# Shaping a minibinder for an Arsenophonus protein

An asparagine on one of the target's strands hydrogen-bonds to the backbone of a binder loop while lying against the helix that follows. The target is an Arsenophonus protein containing a calcium-dependent cell adhesion molecule 1 membrane-binding domain, and the binder is a helical, 76-residue miniprotein.

Target sequence: MSNNQEQLAIRFLNKTGDGFPYRAFIRVHGIDEAAYIDSDKDFVTVGKILDDNMQHVAHLVIYDRYNLVKFNTATYFEYNATENQIEVNSDTLPLELEFERVDGFRFNLLLKNDD

Starting binder: HLSREEARRIIERIMEVKREIKRVMAEKGISEKRFKEIRKRKFDEALERAREEGREDDPGLYLDQLRALLEELKAQ

A model of the two together, with the target as the first chain:
Amino acid sequence: MSNNQEQLAIRFLNKTGDGFPYRAFIRVHGIDEAAYIDSDKDFVTVGKILDDNMQHVAHLVIYDRYNLVKFNTATYFEYNATENQIEVNSDTLPLELEFERVDGFRFNLLLKNDD
Amino acid sequence: HLSREEARRIIERIMEVKREIKRVMAEKGISEKRFKEIRKRKFDEALERAREEGREDDPGLYLDQLRALLEELKAQ
Repeated sequence: MSNNQEQLAIRFLNKTGDGFPYRAFIRVHGIDEAAYIDSDKDFVTVGKILDDNMQHVAHLVIYDRYNLVKFNTATYFEYNATENQIEVNSDTLPLELEFERVDGFRFNLLLKNDD
Repeated sequence: HLSREEARRIIERIMEVKREIKRVMAEKGISEKRFKEIRKRKFDEALERAREEGREDDPGLYLDQLRALLEELKAQ
């Protein structure tokens, strides 16, 4: 039985305690459109990861409440066909950012304190 | 506009610089608290320069920040 829900989805959560809105921008190579993800809202579908033999590089930018860039980095996602789930690289992220798995295709992107 | 291969190379270079940063921190005995202080200063400086030059959206910005951090750590 094939899994009909195979789309990467991300929810952006502000864990800094500052009470301010942030916005994440993500563009994954191989997906037609970039996604904009406002902090502390519901999951946003980013798209389907189609090829389990490659890393899908992503450009990730975080904007502050003034729409100024706060973080600008790259990461990648891979589809793990054996486990039928998406894997995300955490090693390229700034200390203030973390992907937290919710399930096989959904992640919380956490914004944490930068001290 | 980055190709997939160019973006993969940027990621590989990020990983290389992060490994070198860990090595230098160990060699110089730099505490996590001191590291975070230096990192914040160097990252803010590089971001401000990128904003002034209109390139804060450049996907290579984080790599530039890490390289600036590495050079400062080596000078400690």

Every structure and outcome here comes from computer prediction, not measurement. Each trial mutates the running best, initially the starting binder, and is compared with it. Target residues are always marked as such.

## Trial 1

What does R to E at position 4 do, where the helix 1 arginine only grazes target M54, Q55 and V57?

Prediction: The variant outperforms the start in silico and becomes the running best. E4 rests against target H29 and V57, while R8 gains contact with target V57 and a hydrogen bond to target Q55's backbone. Removing repulsion between nearby arginines may let this end of the helix settle.

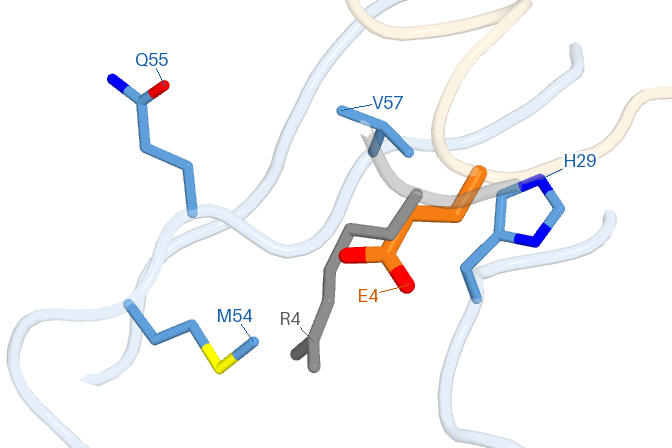
R to E at position 4, old side chain gray and new orange, with target H29, M54, Q55 and V57 in blue. The close-ups each come from a single predicted structure, whose polar contacts are dashed; the description keeps to bonds found in a majority of the models.

## Trial 2

What about E to D at position 56 with D to K at position 57? Both loop residues hydrogen-bond through their backbones to target N72, and E56 also touches target V69 and bonds to its backbone.

Prediction: The pair is expected to help and is carried forward. The bond to target V69 goes, the other contacts stay, and R51 gains a salt bridge to target D64. A shorter acid or a less negative loop could be responsible.

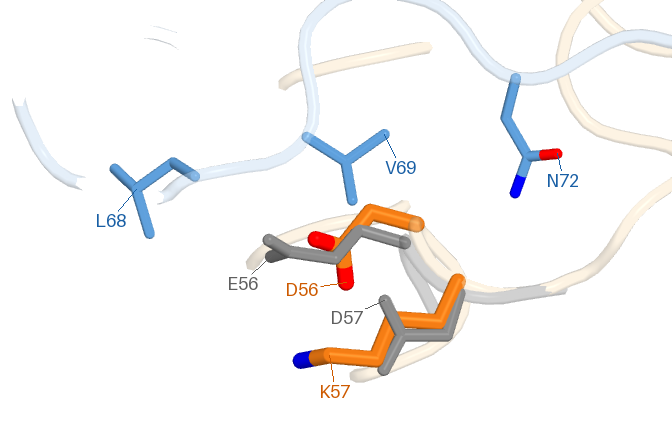
E to D at position 56 and D to K at position 57, beside target L68, V69 and N72.

## Trial 3

E4 touches target H29 and V57, and D56 meets target V69 and N72. What follows from E to P at position 4 plus D to E at position 56?

Prediction: This design underperforms in silico and is dropped. P4 keeps only target H29, while E56 preserves the loop's contacts. L2 leaves target H59 and the R51 salt bridge breaks. Proline may shift the start of helix 1, though either mutation could matter.

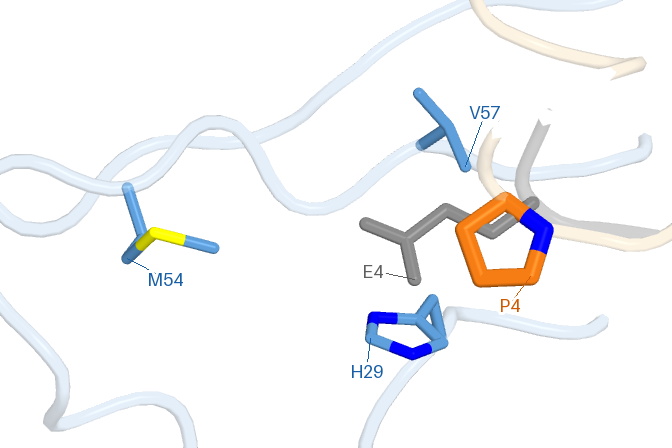
E to P at position 4, near target H29, M54 and V57.

## Trial 4

How does I to V at position 11 fare, where helix 1 nestles among target V57, A74, T75, Y76 and T92?

Prediction: It is expected to hurt, so isoleucine stays. Valine no longer reaches target V57 or T92. One carbon smaller, it probably underfills this largely nonpolar patch.

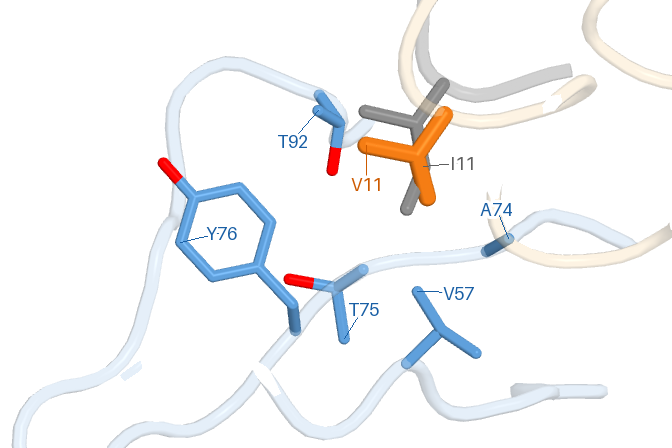
I to V at position 11, among target V57, A74, T75, Y76 and T92.

## Trial 5

What happens with F to I at position 35 and Y to A at position 62? F35, on helix 2, brushes target L95. Y62, on helix 3, lies against target T73, L93 and P94 and hydrogen-bonds to the backbones of target N72 and L93.

Prediction: The variant underperforms heavily in silico and is discarded. I35 has no stable contact, and A62 retains only target N72 and T73. Losing the tyrosine's ring and hydroxyl is a plausible cause, though position 35 may contribute.

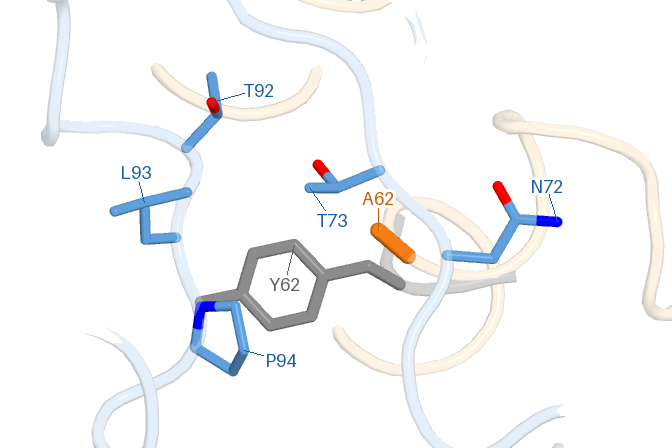
Y to A at position 62, with target N72, T73, L93 and P94.

## Trial 6

R39, on helix 2, leans on target L95 and forms a salt bridge with target E96. What does R to V at position 39 bring?

Prediction: It is expected to hurt greatly, and arginine remains. Valine loses both contacts, although K36 gains a hydrogen bond to target D115's backbone. This acidic region apparently favors a long, positive side chain.

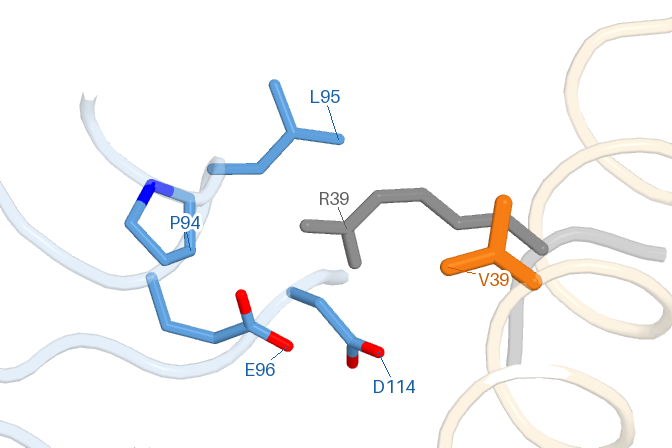
R to V at position 39, facing target L95, E96 and D114.

## Trial 7

What if I to L at position 10 accompanies D to E at position 56? I10, on helix 1, skims target A74, and D56 contacts target V69 and N72.

Prediction: In silico, the pair underperforms by a wide margin and is set aside. Both positions keep their contacts, and R8 adds a hydrogen bond to target Q55. The contacts do not explain the drop.

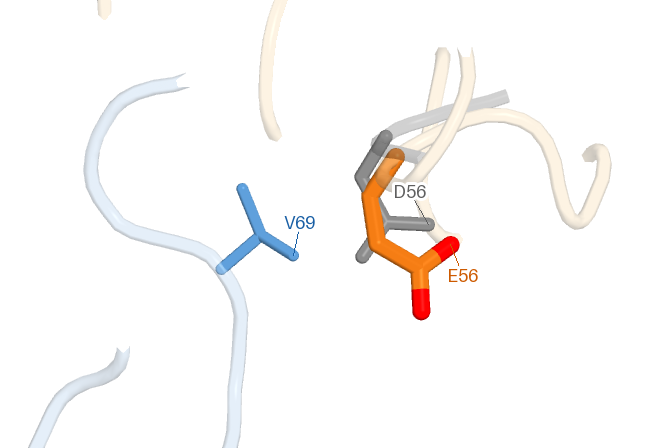
D to E at position 56, beside target V69.

## Trial 8

L47, on helix 2, lightly touches target V69 and K70, while D56 meets target V69 and N72. How do L to A at position 47 and D to E at position 56 combine?

Prediction: They are expected to hurt severely, and neither is kept. E56 holds its contacts, but A47 loses touch, and R51 lets go of target D64, L68 and V69. Leucine may brace this corner, though its effect is not isolated here.

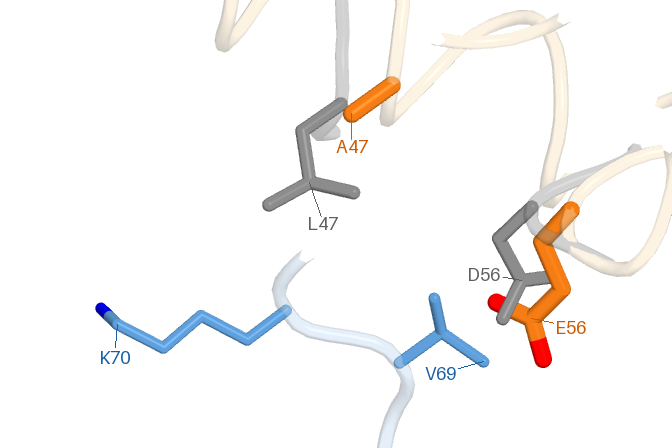
L to A at position 47 and D to E at position 56, with target V69 and K70.

## Trial 9

What comes of E to T at position 4 with P to H at position 59? E4 rests on target H29 and V57, and the loop's P59 grazes target H59, N72 and T73.

Prediction: The design greatly underperforms in silico and goes no further. T4 merely brushes target H29. The new histidine lies against target H59, which L2 no longer touches. Weaker packing by helix 1 or a loop loosened without proline could be the cause.

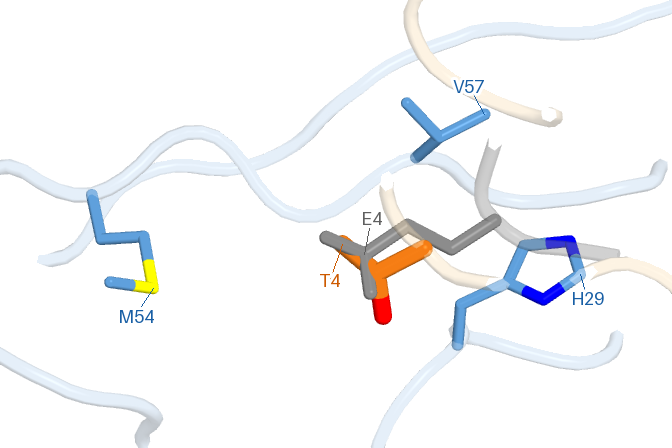
E to T at position 4, near target H29, M54 and V57.

## Trial 10

What about E to R at position 4 with K to A at position 57? E4 contacts target H29 and V57, and K57's backbone bonds to target N72.

Prediction: The combination is expected to hurt badly and is rejected. The binder cannot be placed reliably, so its contacts are unknown. The starting design accommodates R4, which hints at A57 or the pairing as the cause.

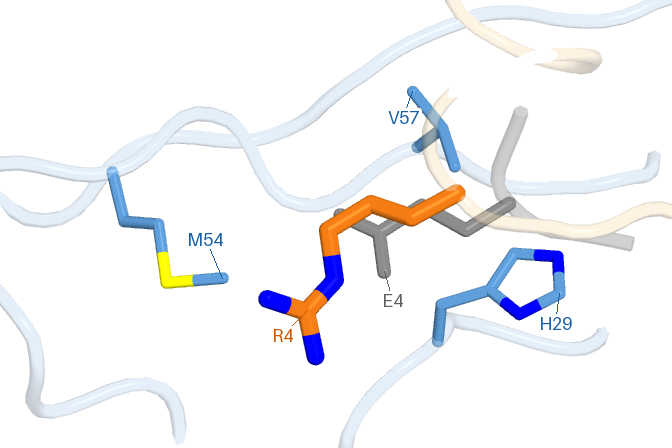
E to R at position 4, overlaid on the earlier design's pose, near target H29, M54 and V57.

## Trial 11

What does L to V at position 47 do alone, where leucine just reaches target V69 and K70?

Prediction: Valine underperforms in silico, so leucine stays. The faint contacts persist, but I11 leaves target Y76 and R51 loses its salt bridge to target D64. Shorter and less suited to helices, valine may support the binder's own fold less well.

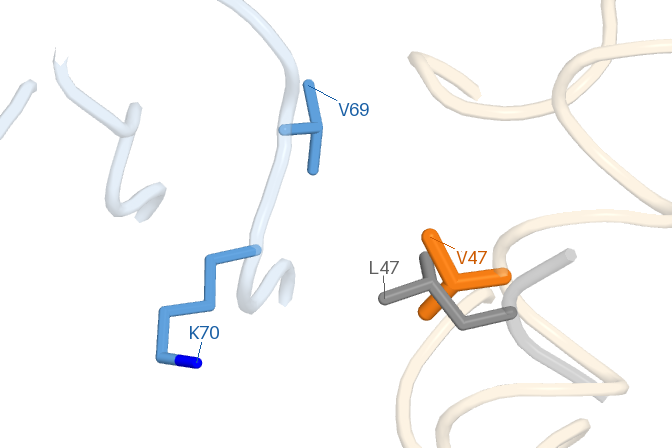
L to V at position 47, beside target V69 and K70.

## Trial 12

R8, on helix 1, lies against target V57, and D56 engages target V69 and N72. What results from R to I at position 8 plus D to E at position 56?

Prediction: Together they are expected to hurt considerably, leaving the running best unchanged. I8 only skims target V57, E56 keeps the loop's contacts, and the R51 salt bridge disappears. Every return to E56 coincides with a loss, suggesting aspartate fits better, but another mutation always accompanies it.

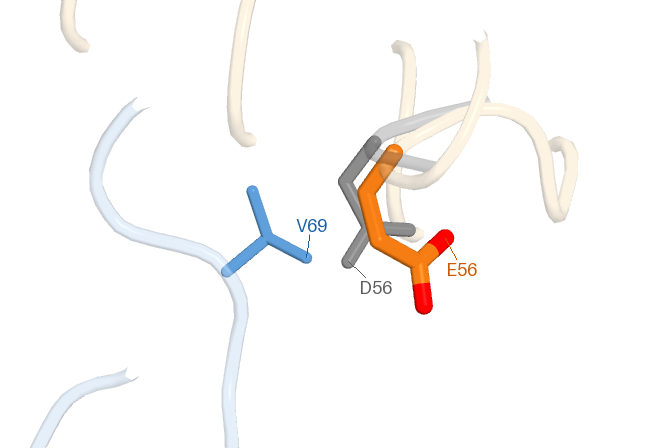
D to E at position 56, next to target V69.

## Trial 13

How does the loop respond to D to W at position 56, where aspartate touches target V69 and its backbone bonds to target N72?

Prediction: Tryptophan underperforms sharply in silico and is not retained. It still touches target V69, but the hydrogen bond is gone. Its bulk probably distorts a loop better suited to a small side chain.

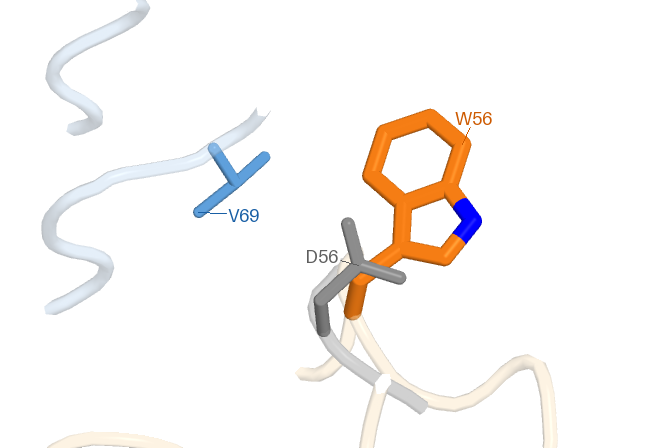
D to W at position 56, against target V69.

## Trial 14

What follows from S to A at position 3 and Y to H at position 62? S3, just before helix 1, grazes target H29, and Y62 engages target N72, T73, L93 and P94.

Prediction: The variant roughly matches the running best in silico and does not replace it. A3 makes no lasting contact. H62 keeps target N72, T73 and P94, although both it and K18 lose target L93. Compared with alanine, this suggests that a ring against target P94 matters more than the hydroxyl's bond.

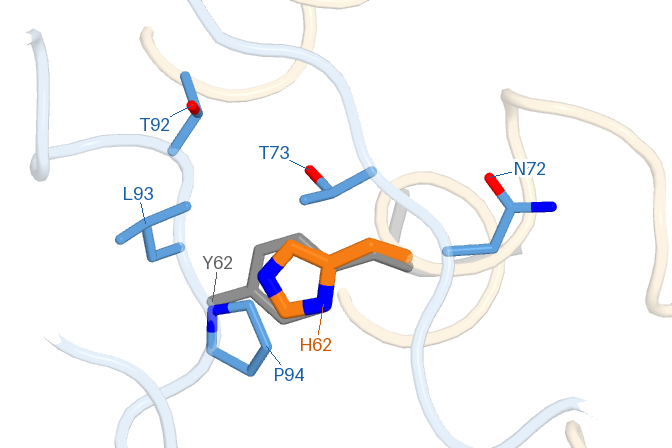
Y to H at position 62, with target N72, T73, L93 and P94.

## Trial 15

E4 touches target H29 and V57, and R8 shares the latter. What happens with E to R at position 4 and R to K at position 8?

Prediction: The pair outperforms the running best in silico and is adopted. R4 keeps both contacts, K8 only brushes target V57, and I10 settles onto target A74. I11 loses target T92 and R51 loses target D64, so that salt bridge appears dispensable. Arginine at position 4 may fit better beside lysine, but neither mutation can be credited alone.

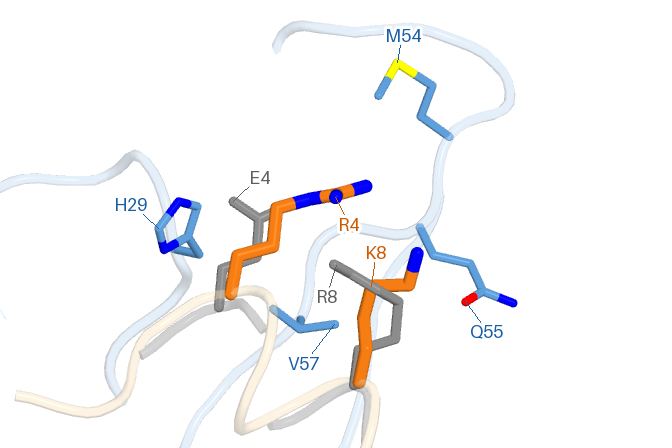
E to R at position 4 and R to K at position 8, near target H29, M54, Q55 and V57.

## Trial 16

What about I to L at position 11 with R to N at position 51? I11 covers target V57, A74, T75 and Y76. R51, on helix 2, touches target L68 and hydrogen-bonds to target V69's backbone.

Prediction: These mutations are expected to hurt greatly and are dropped. L11 gains target T92 but loses target A74 and T75, and R4 leaves target H29 and V57. N51 preserves arginine's contacts and adds packing against target V69. Leucine's different branching may displace helix 1, though N51 could share the blame.

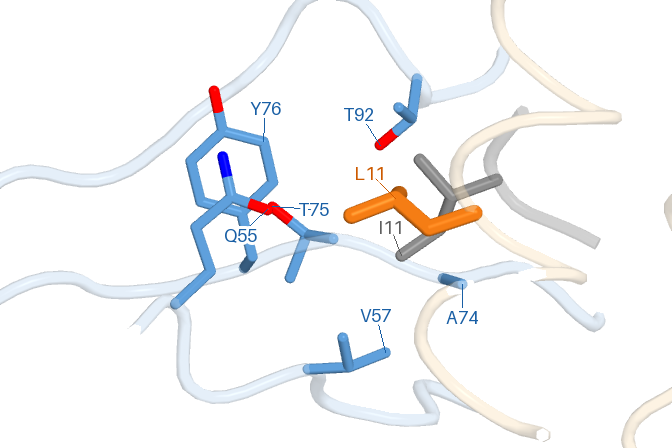
I to L at position 11, among target V57, A74, T75, Y76 and T92.

## Trial 17

What does R to E at position 13 do, at a helix 1 site with no stable target contact?

Prediction: It is expected to help and joins the running best. E13 also stays clear of the target, while D56 regains contact with target V69. Direct contacts offer little explanation, though the charge reversal may steady the binder itself.

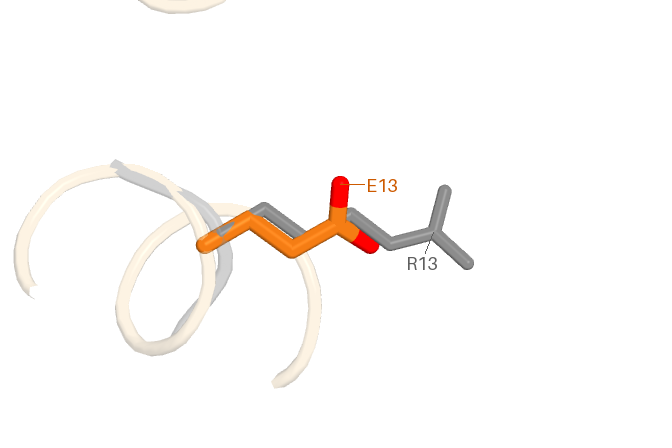
R to E at position 13, with no target residue close enough to show.

## What does this target want from a binder?

The overall best comes from trial 17 and far outperforms the start in silico, with a confidently predicted interface. It differs by K8, E13, D56 and K57, with position 4 back at arginine.

Final binder: HLSREEAKRIIEEIMEVKREIKRVMAEKGISEKRFKEIRKRKFDEALERAREEGRDKDPGLYLDQLRALLEELKAQ

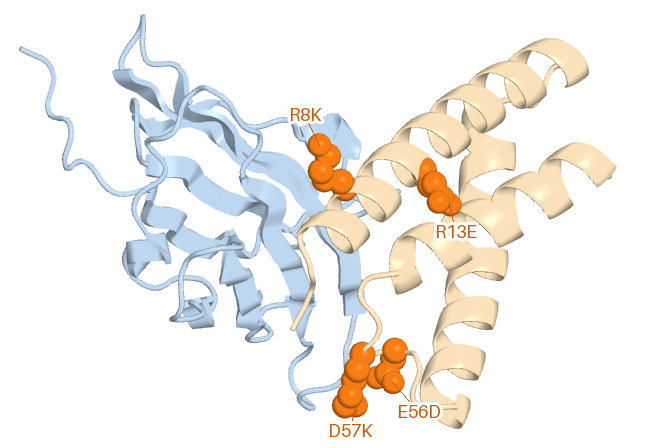
The final complex, target pale blue and binder pale orange, with side chains that differ from the start as orange spheres.

The predictions favor isoleucine at position 11 against target V57 and A74 to Y76, a long positive side chain at position 39 for target E96 and D114, and a ring at position 62 over target T73 and P94. They also favor a loop whose backbone at positions 56 to 58 hydrogen-bonds to target N72, with D56, K57 and P59 the best combination tried. M15 and K18 contact target D91 to L93, but no trial varies them.

Residues with little or no target contact also count, with leucine preferred at position 47 and glutamate at 13. The predictions argue against valine at positions 11, 39 and 47, against bulk at 56 and, less certainly, against removing the ring at 62.